# Substitutions in a minibinder against an Alphaproteobacteria toxin

The target was a toxin from Alphaproteobacteria, or possibly one domain of it.

Target sequence: MARYTIRERAQADLIDIWRFTSRRWDLNQADSYYREIISALEAVAQEPSLGRPCDEIRHGYRRHNVGSHVVFYRLESGIPDVIRILHGRRDFRRHLPKS

Starting binder sequence: ERIDYREVKREAEAGLRAVARQNGLDEEDLIELFLEVLRQGAKNPKAEARAFVREMAERSGMSSSRAQIVQSFLAYFLRRLRRAR

Predicted structure:
Amino acid sequence: MARYTIRERAQADLIDIWRFTSRRWDLNQADSYYREIISALEAVAQEPSLGRPCDEIRHGYRRHNVGSHVVFYRLESGIPDVIRILHGRRDFRRHLPKS
Amino acid sequence: ERIDYREVKREAEAGLRAVARQNGLDEEDLIELFLEVLRQGAKNPKAEARAFVREMAERSGMSSSRAQIVQSFLAYFLRRLRRAR
């Protein structure tokens, strides 16, 4: 089974996304969207090159769109390390770690 | 941090049920364990969440990546409800 790691901040992003979706819409949509995001992470684990390089935002980062969010990750020894899951309207440079 | 214990509890149960469904875990078993930890004070939410999830992950065959996410939800809600008391 293909692997990925997920940083604590990205784990927090997921909780925030679930809470926001459940409050704005309903629990079924929150559940469905959470599942969609998890499936995207697993797809990236199966094919680490699935996300587009985005060196213009951060050197070595890749990005993969899912719903209204963008999964940012790097490859660590060929294994995706998920750094953040940010809403597509966010200023990515302000919200990604510098190193 | 603003308290609305009933709202926080409802949110916690909904979130834990969601992660249980996503991972093939029994929803009521997860809720009962969560409530038992709260009854005993939830003194170390991160450690208690890790212990729960390790046991469940082994029995369910859940990936370590998914297990980390379930741990995060558990620890988050344990911490919030401890503060709300």

All structures and binding outcomes here were predicted by computer, not measured.

## Step 1: A14G/R21L/R66Y

In the binder, A14 on helix 1 rested against target L27, while R21 on helix 1 and R66 on helix 4 formed salt bridges with target D31 and E42, respectively. In a word, the prediction for A14G/R21L/R66Y was worse, and by a wide margin. No reliable complex emerged. Losing two charge pairs probably hurt, though glycine may also have loosened the helix.

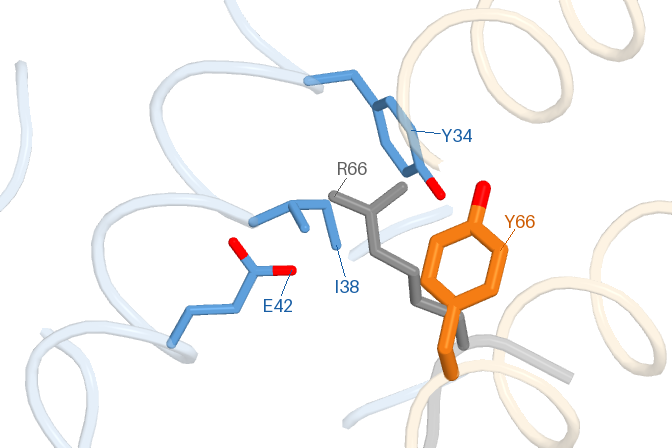
R66Y near target Y34, I38 and E42, with the old side chain in gray, the new one in orange and target residues in blue. Only one of the repeated predictions is pictured each time, with dashes for its possible hydrogen bonds; the text goes by what most predictions agree on, which may be fewer bonds.

## Step 2: S65A/S72A

On binder helix 4, S65 touched target Y4 and hydrogen-bonded to its backbone, and S72 hydrogen-bonded to target Q11. By the model's reckoning, the S65A/S72A variant was a stronger binder than the running best, and it took over that role. The alanines packed against the same partners without hydrogen bonds. Alanine's greater preference for helices may have outweighed the lost bonds.

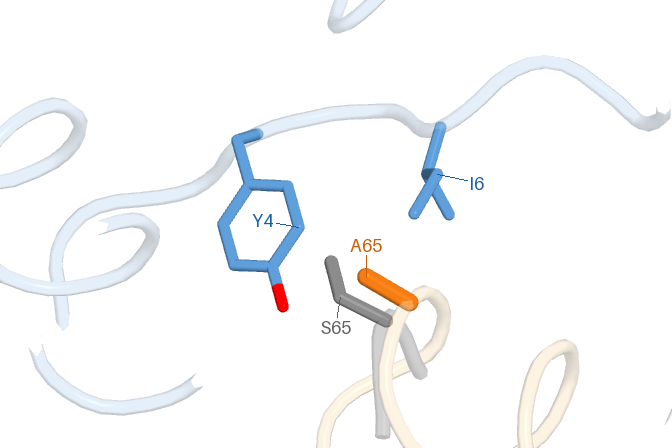
S65A beside target Y4 and I6.

## Step 3: E11L/R21A/F77W

Binder E11, on helix 1, lay against target W18 and R19 and formed salt bridges with target R19 and R23. Binder R21 paired with target D31, and F77, on helix 4, grazed target W18. E11L/R21A/F77W rendered the binder far less potent in the prediction. Binder L11 and W77 both packed on target W18, and L11 reached target L27, but A21 only brushed target R35. The added nonpolar contact apparently could not replace three salt bridges.

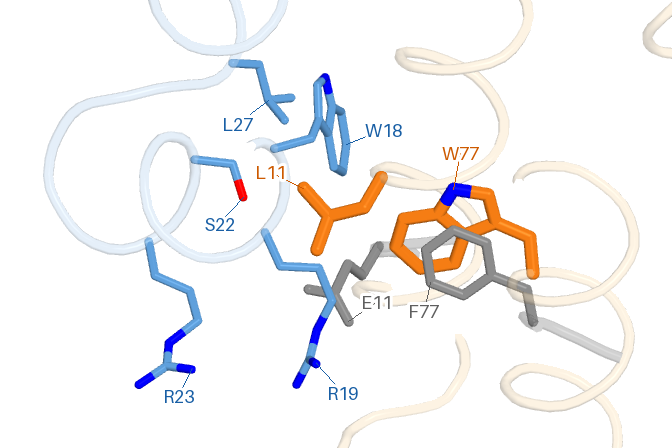
E11L and F77W with target W18, R19, S22, R23 and L27.

## Step 4: V19I/Y76R

Binder V19, on helix 1, packed against target Y34. Binder Y76, on helix 4, lay on target I15 and R19, hydrogen-bonding to the latter. V19I/Y76R left the design a much weaker predicted binder, with no dependable pose. Isoleucine may have crowded target Y34, or the new arginine, with binder R80 nearby, may have put too much positive charge beside target R19.

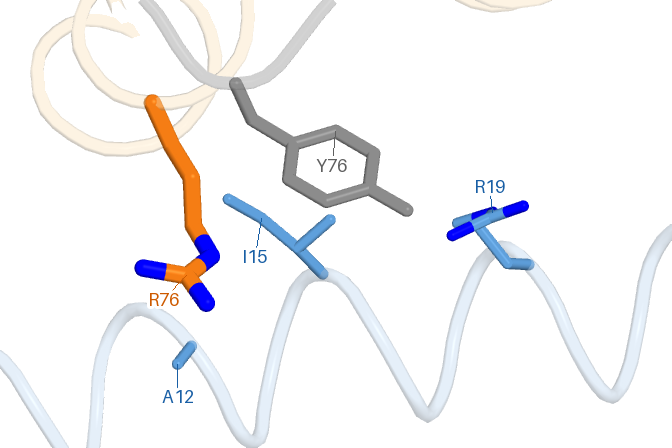
Y76R near target A12, I15 and R19.

## Step 5: Q40G/A42V

Neither Q40 on binder helix 2 nor A42 in the following loop touched the target consistently. The one-word prediction for Q40G/A42V was worse. The new residues also stayed clear of the target. Elsewhere, binder A18 and F77 gained packing on target D31 and W18, respectively, while binder E11 lost its packing on target R19. These shifts did not clearly explain the decline.

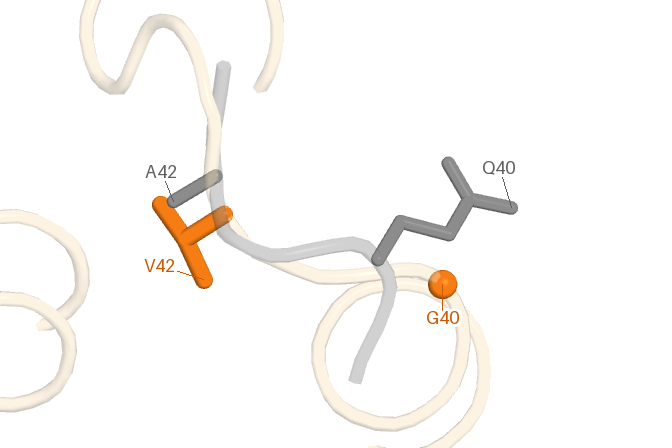
Q40G and A42V, with no target residue close enough to draw.

## Step 6: A18D/R21I

Binder A18, on helix 1, lightly touched target W18 and D31, and binder R21 formed its salt bridge with that aspartate. The model reckoned the A18D/R21I variant a far weaker binder than the running best and could not place it with confidence. Repulsion was a likely cause, since a negative charge arrived near target D31 just as its positive partner left.

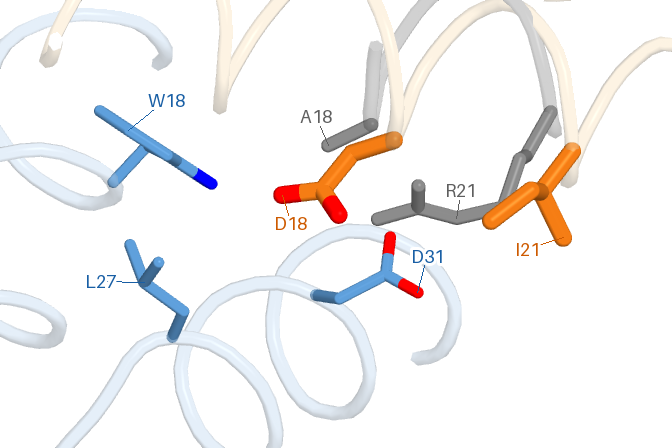
A18D and R21I laid onto the earlier design's pose, near target W18, L27 and D31.

## Step 7: Q68P/F73Y

On binder helix 4, Q68 hydrogen-bonded to target Q11, and F73 nestled against target I15, W18 and Y34. Q68P/F73Y was predicted to render the binder much less potent. No convincing complex formed. Proline could have disrupted the helix, and tyrosine's hydroxyl may have suited the nonpolar patch poorly.

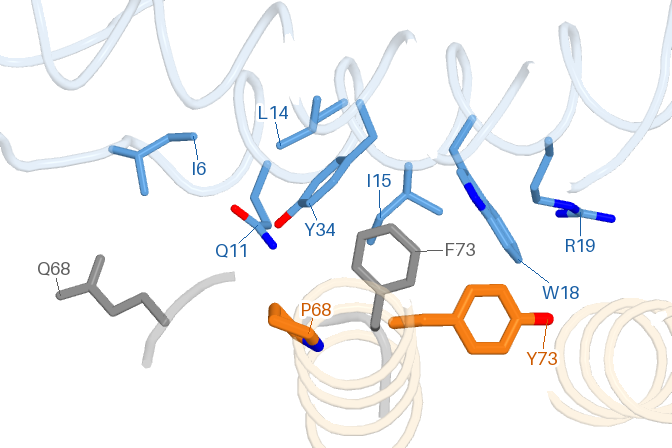
F73Y and Q68P with target I6, Q11, L14, I15, W18, R19 and Y34.

## Step 8: G15Q/R80E

Binder G15, on helix 1, just reached target W18, while R80, on helix 4, sat near the like charges of target R19 and R23. G15Q/R80E left the design a weaker binder in the model. Binder Q15 hydrogen-bonded to target W18, and E80 found no steady partner. Binder E11 lost its packing and salt bridge with target R19, and binder A14 came off target W18, suggesting that glutamine had nudged helix 1 aside.

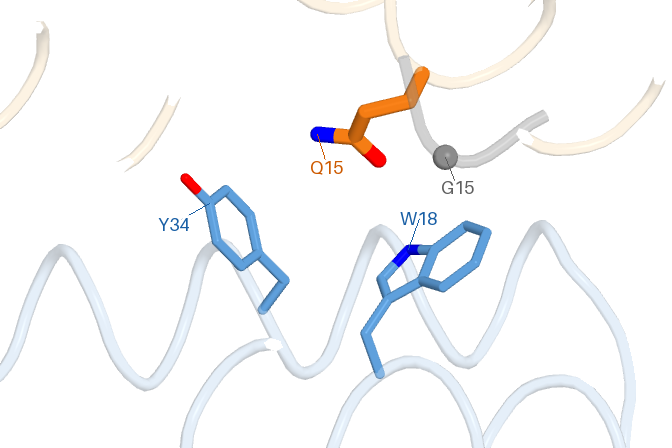
G15Q beside target W18 and Y34.

## Step 9: A18M/Y76R/R80E

Binder A18 skimmed target W18 and D31, binder Y76 lay on target I15 and R19, and binder R80 faced target R19 and R23. Summed up in a word, the prediction for A18M/Y76R/R80E was better, and this became the running best.

Binder M18 packed against target W18, D31 and Y34, apparently filling space that alanine had left open. Binder R76 kept the contact with target I15 and gained a salt bridge to target D16, though it remained near target R19. Binder E80 now paired with that arginine, and binder F77 packed on it in place of E11.

Y76R and R80E had each appeared in a losing variant. They may have worked here by balancing each other's charge, or because V19I and G15Q were absent. No single substitution could be credited.

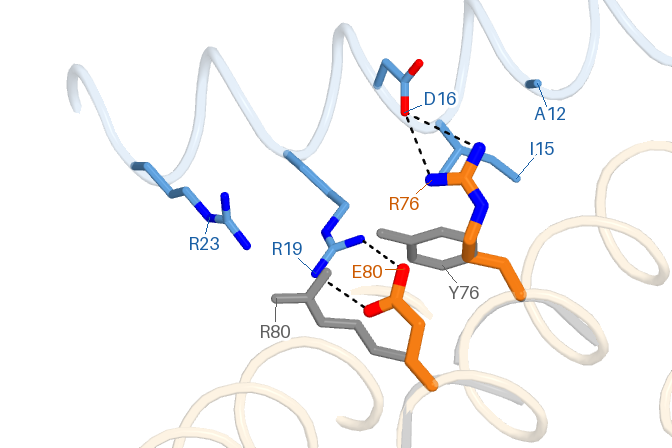
Y76R and R80E with target A12, I15, D16, R19 and R23.

## Step 10: S64E/F73M

On binder helix 4, S64 had no steady target contact, whereas F73 sat against target I15, W18 and Y34. As modelled, the S64E/F73M variant was a far weaker binder than the running best and lacked a reliable pose. Flexible methionine may have been a poor stand-in for the flat ring, although S64E could have contributed.

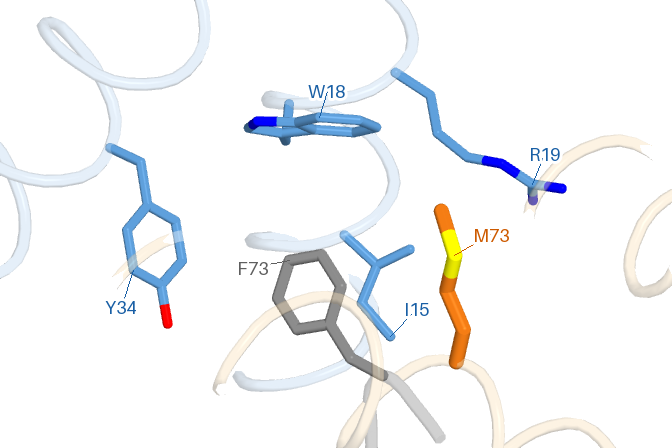
F73M near target I15, W18, R19 and Y34.

## Step 11: F52I/R79K

Neither F52 on binder helix 3 nor R79 on helix 4 made a lasting target contact. F52I/R79K rendered the binder more potent in the prediction and was carried forward. The replacements made no steady contact either, but binder E11 regained packing on target W18 and R19. A subtle resettling of the helices was possible, though the contacts did not establish a cause.

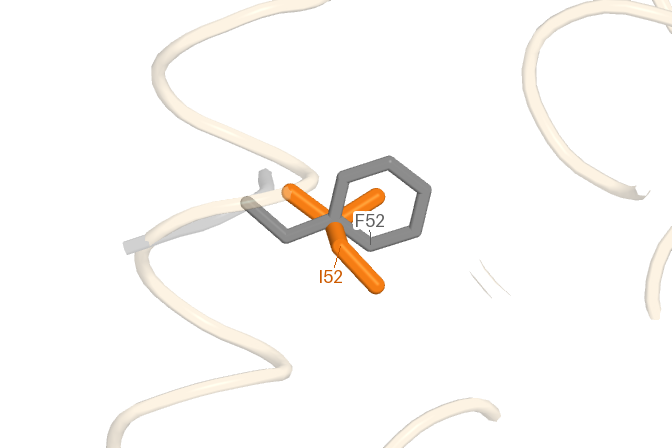
F52I, with no target residue close enough to draw.

## Step 12: R66A/F73D

Binder R66 paired with target E42, and binder F73 covered target I15, W18 and Y34. R66A/F73D left the design a much weaker predicted binder, with no trustworthy pose. It removed a salt bridge and put a charge where a nonpolar ring had been, and either could have been costly.

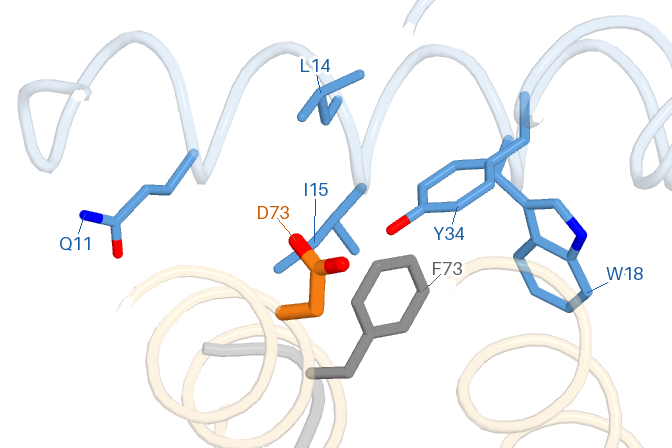
F73D laid onto the earlier design's pose, near target Q11, L14, I15, W18 and Y34.

## Step 13: Q22M/Q68I/F77Y

Binder Q22, on helix 1, hydrogen-bonded to the backbone of target D31 and packed on target Y34 and R35. Binder Q68 hydrogen-bonded to target Q11, and binder F77 leaned on target R19. The word for the predicted effect of Q22M/Q68I/F77Y was neutral, so the running best stayed. Binder M22 and I68 packed without the glutamines' hydrogen bonds, while Y77 added one to target R19. Gains and losses may have cancelled.

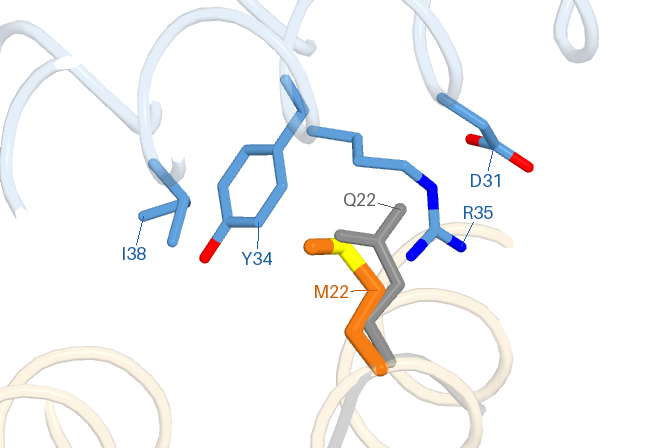
Q22M with target D31, Y34, R35 and I38.

## Step 14: Q22H/R76V

Binder Q22 contacted target D31, Y34 and R35, while binder R76 touched target I15, paired with target D16 and sat near target R19. By the model's reckoning, the Q22H/R76V variant bound about as well as the running best, which was retained. Binder H22 lost the backbone hydrogen bond but extended its packing to target I38. Binder V76 kept only target I15, so relief from repulsion may have offset the lost salt bridge.

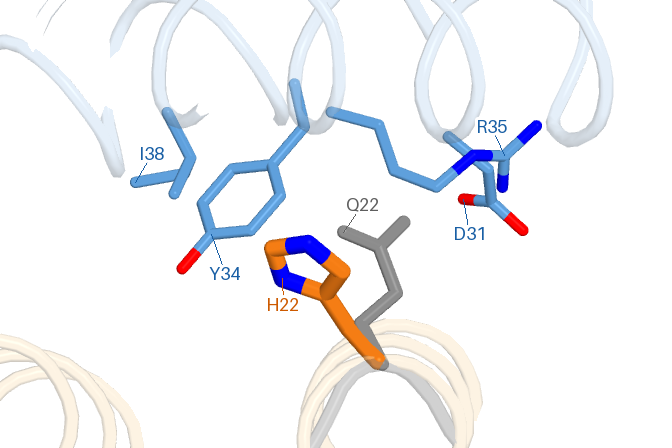
Q22H with target D31, Y34, R35 and I38.

## Step 15: M18G/F73H

Binder M18 and F73 both packed on target W18 and Y34, with M18 also touching target D31 and F73 target I15. M18G/F73H rendered the binder far less potent by prediction, and no credible pose remained. Removing one side chain and making the other smaller and more polar probably hollowed out the nonpolar center of the interface.

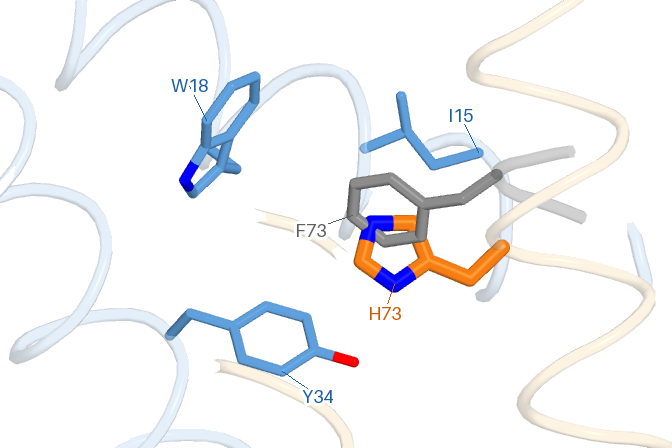
F73H laid onto the earlier design's pose, near target I15, W18 and Y34.

## Step 16: K46F/A65G

Binder K46, on helix 3, formed a salt bridge with target E8, and binder A65 rested on target Y4. K46F/A65G left the design a weaker binder in the model. Binder F46 had no steady contact, and G65 only grazed target Y4 and I6. Binder S64 and Q68 gained hydrogen bonds to the backbone of target Y4 and I6, respectively, but these apparently did not repay the lost charge pair and packing.

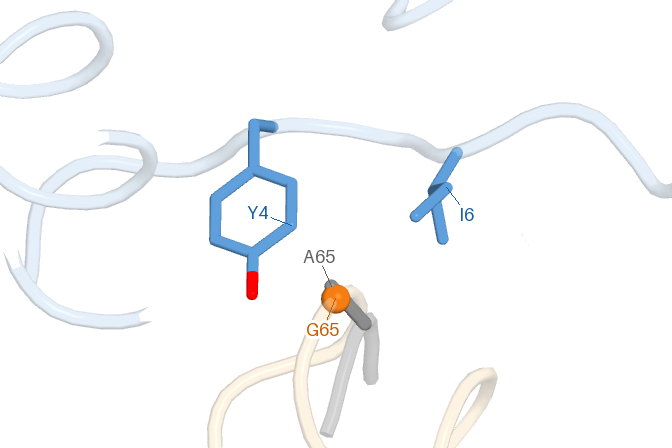
A65G beside target Y4 and I6.

## Step 17: M18Q/S63F/A72Q

Binder M18 packed on target W18, D31 and Y34, binder A72 touched target Q11, and S63, in a binder loop, had no steady partner. In a word, M18Q/S63F/A72Q was predicted to be worse, and greatly so. The model found no reliable placement. Glutamine may have been too polar at binder position 18 or too large at 72, and the part played by S63F was unknown.

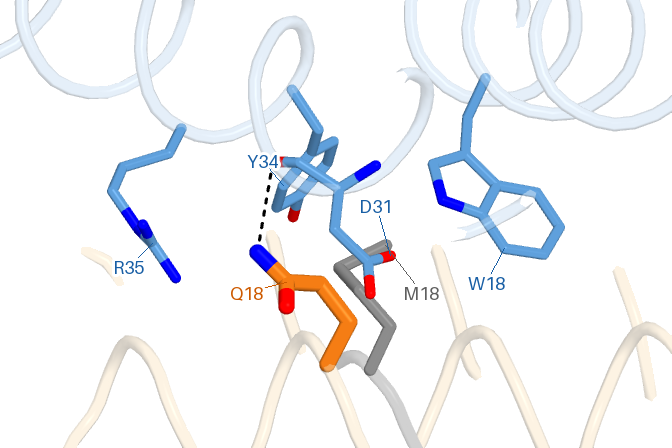
M18Q near target W18, D31, Y34 and R35.

## Step 18: E11H/E80W

Binder E11 packed on target W18 and R19 and paired with target R19 and R23, while binder E80 also paired with target R19. The model judged the E11H/E80W variant a weaker binder than the running best. Binder H11 packed on target W18 and R23 and hydrogen-bonded to target S22 and R23, and binder W80 lay against target R19. Binder A14 and F77 lost packing. As in step 3, neutral contacts seemed a poor exchange for salt bridges.

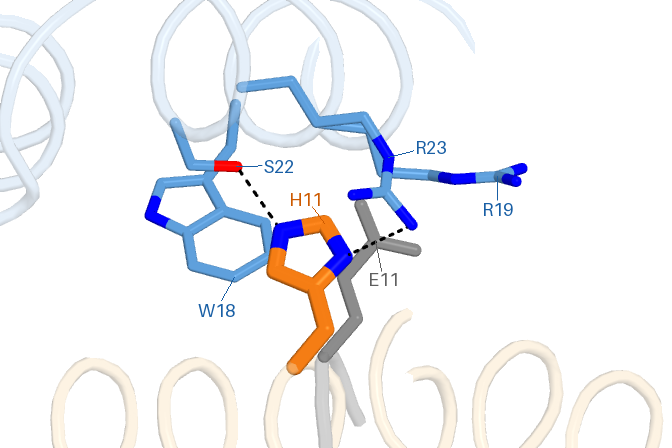
E11H with target W18, R19, S22 and R23.

## Step 19: V8Y/G15V

On binder helix 1, V8 had no steady target contact, and G15 lightly touched target W18. V8Y/G15V was predicted to render the binder much less potent. Binder Y8 made no steady contact, while V15 packed on target W18. Together with step 8, this suggested little room for a side chain at binder position 15, though neither step isolated it.

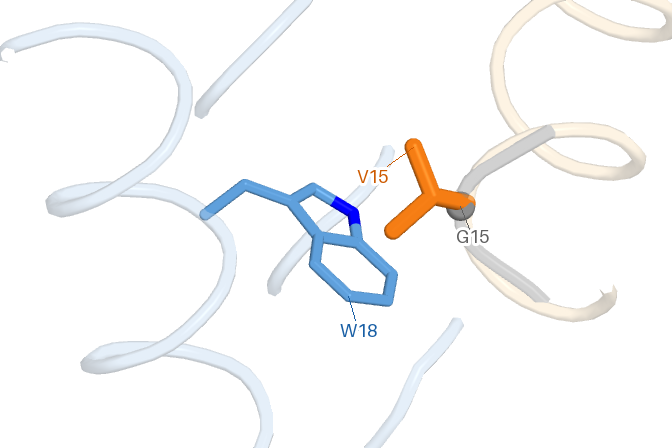
G15V beside target W18.

## The resulting design

The best design overall came from step 11 and carried A18M/F52I/S65A/S72A/Y76R/R79K/R80E. It was predicted to bind far better than the starting design, with a confidently modelled interface.

Final binder sequence: ERIDYREVKREAEAGLRMVARQNGLDEEDLIELFLEVLRQGAKNPKAEARAIVREMAERSGMSSARAQIVQAFLARFLKELRRAR

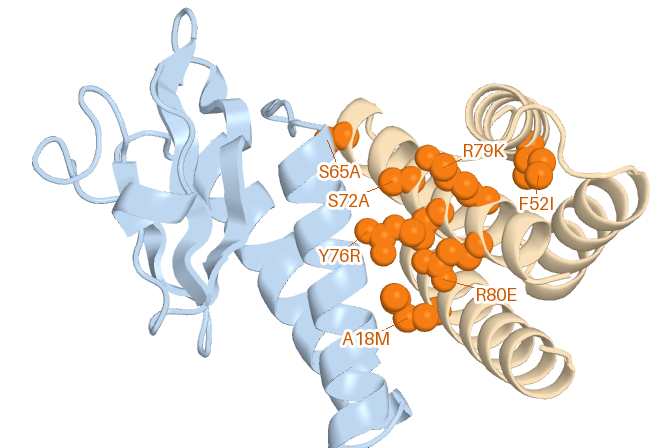
The whole final complex, with the target in pale blue, the binder in pale orange and side chains that differ from the start as orange spheres.

## What this target wants from a binder

The predictions favored a nonpolar center built from binder M18, V19, I69 and F73, covering target I6, L14, I15, W18 and Y34. Phenylalanine at binder position 73 appeared especially important. Every variant replacing it fared far worse, although each carried another substitution too.

Around that center, the predictions favored complementary charges: binder E11 and E80 facing the target's R19 and R23 patch, and binder R21, K46 and R66 facing target D31, E8 and E42, respectively. Small residues suited the close approaches, with glycine at binder position 15 and alanine at 14, 65 and 72. Binder positions 22, 68, 76 and 77 were more forgiving, accepting different side chains that still contacted the target.

The predictions argued against trading the salt bridges of binder positions 11, 21, 46 and 66 for neutral side chains, placing polar residues or glycine in the nonpolar center, enlarging binder position 15, or putting proline in helix 4.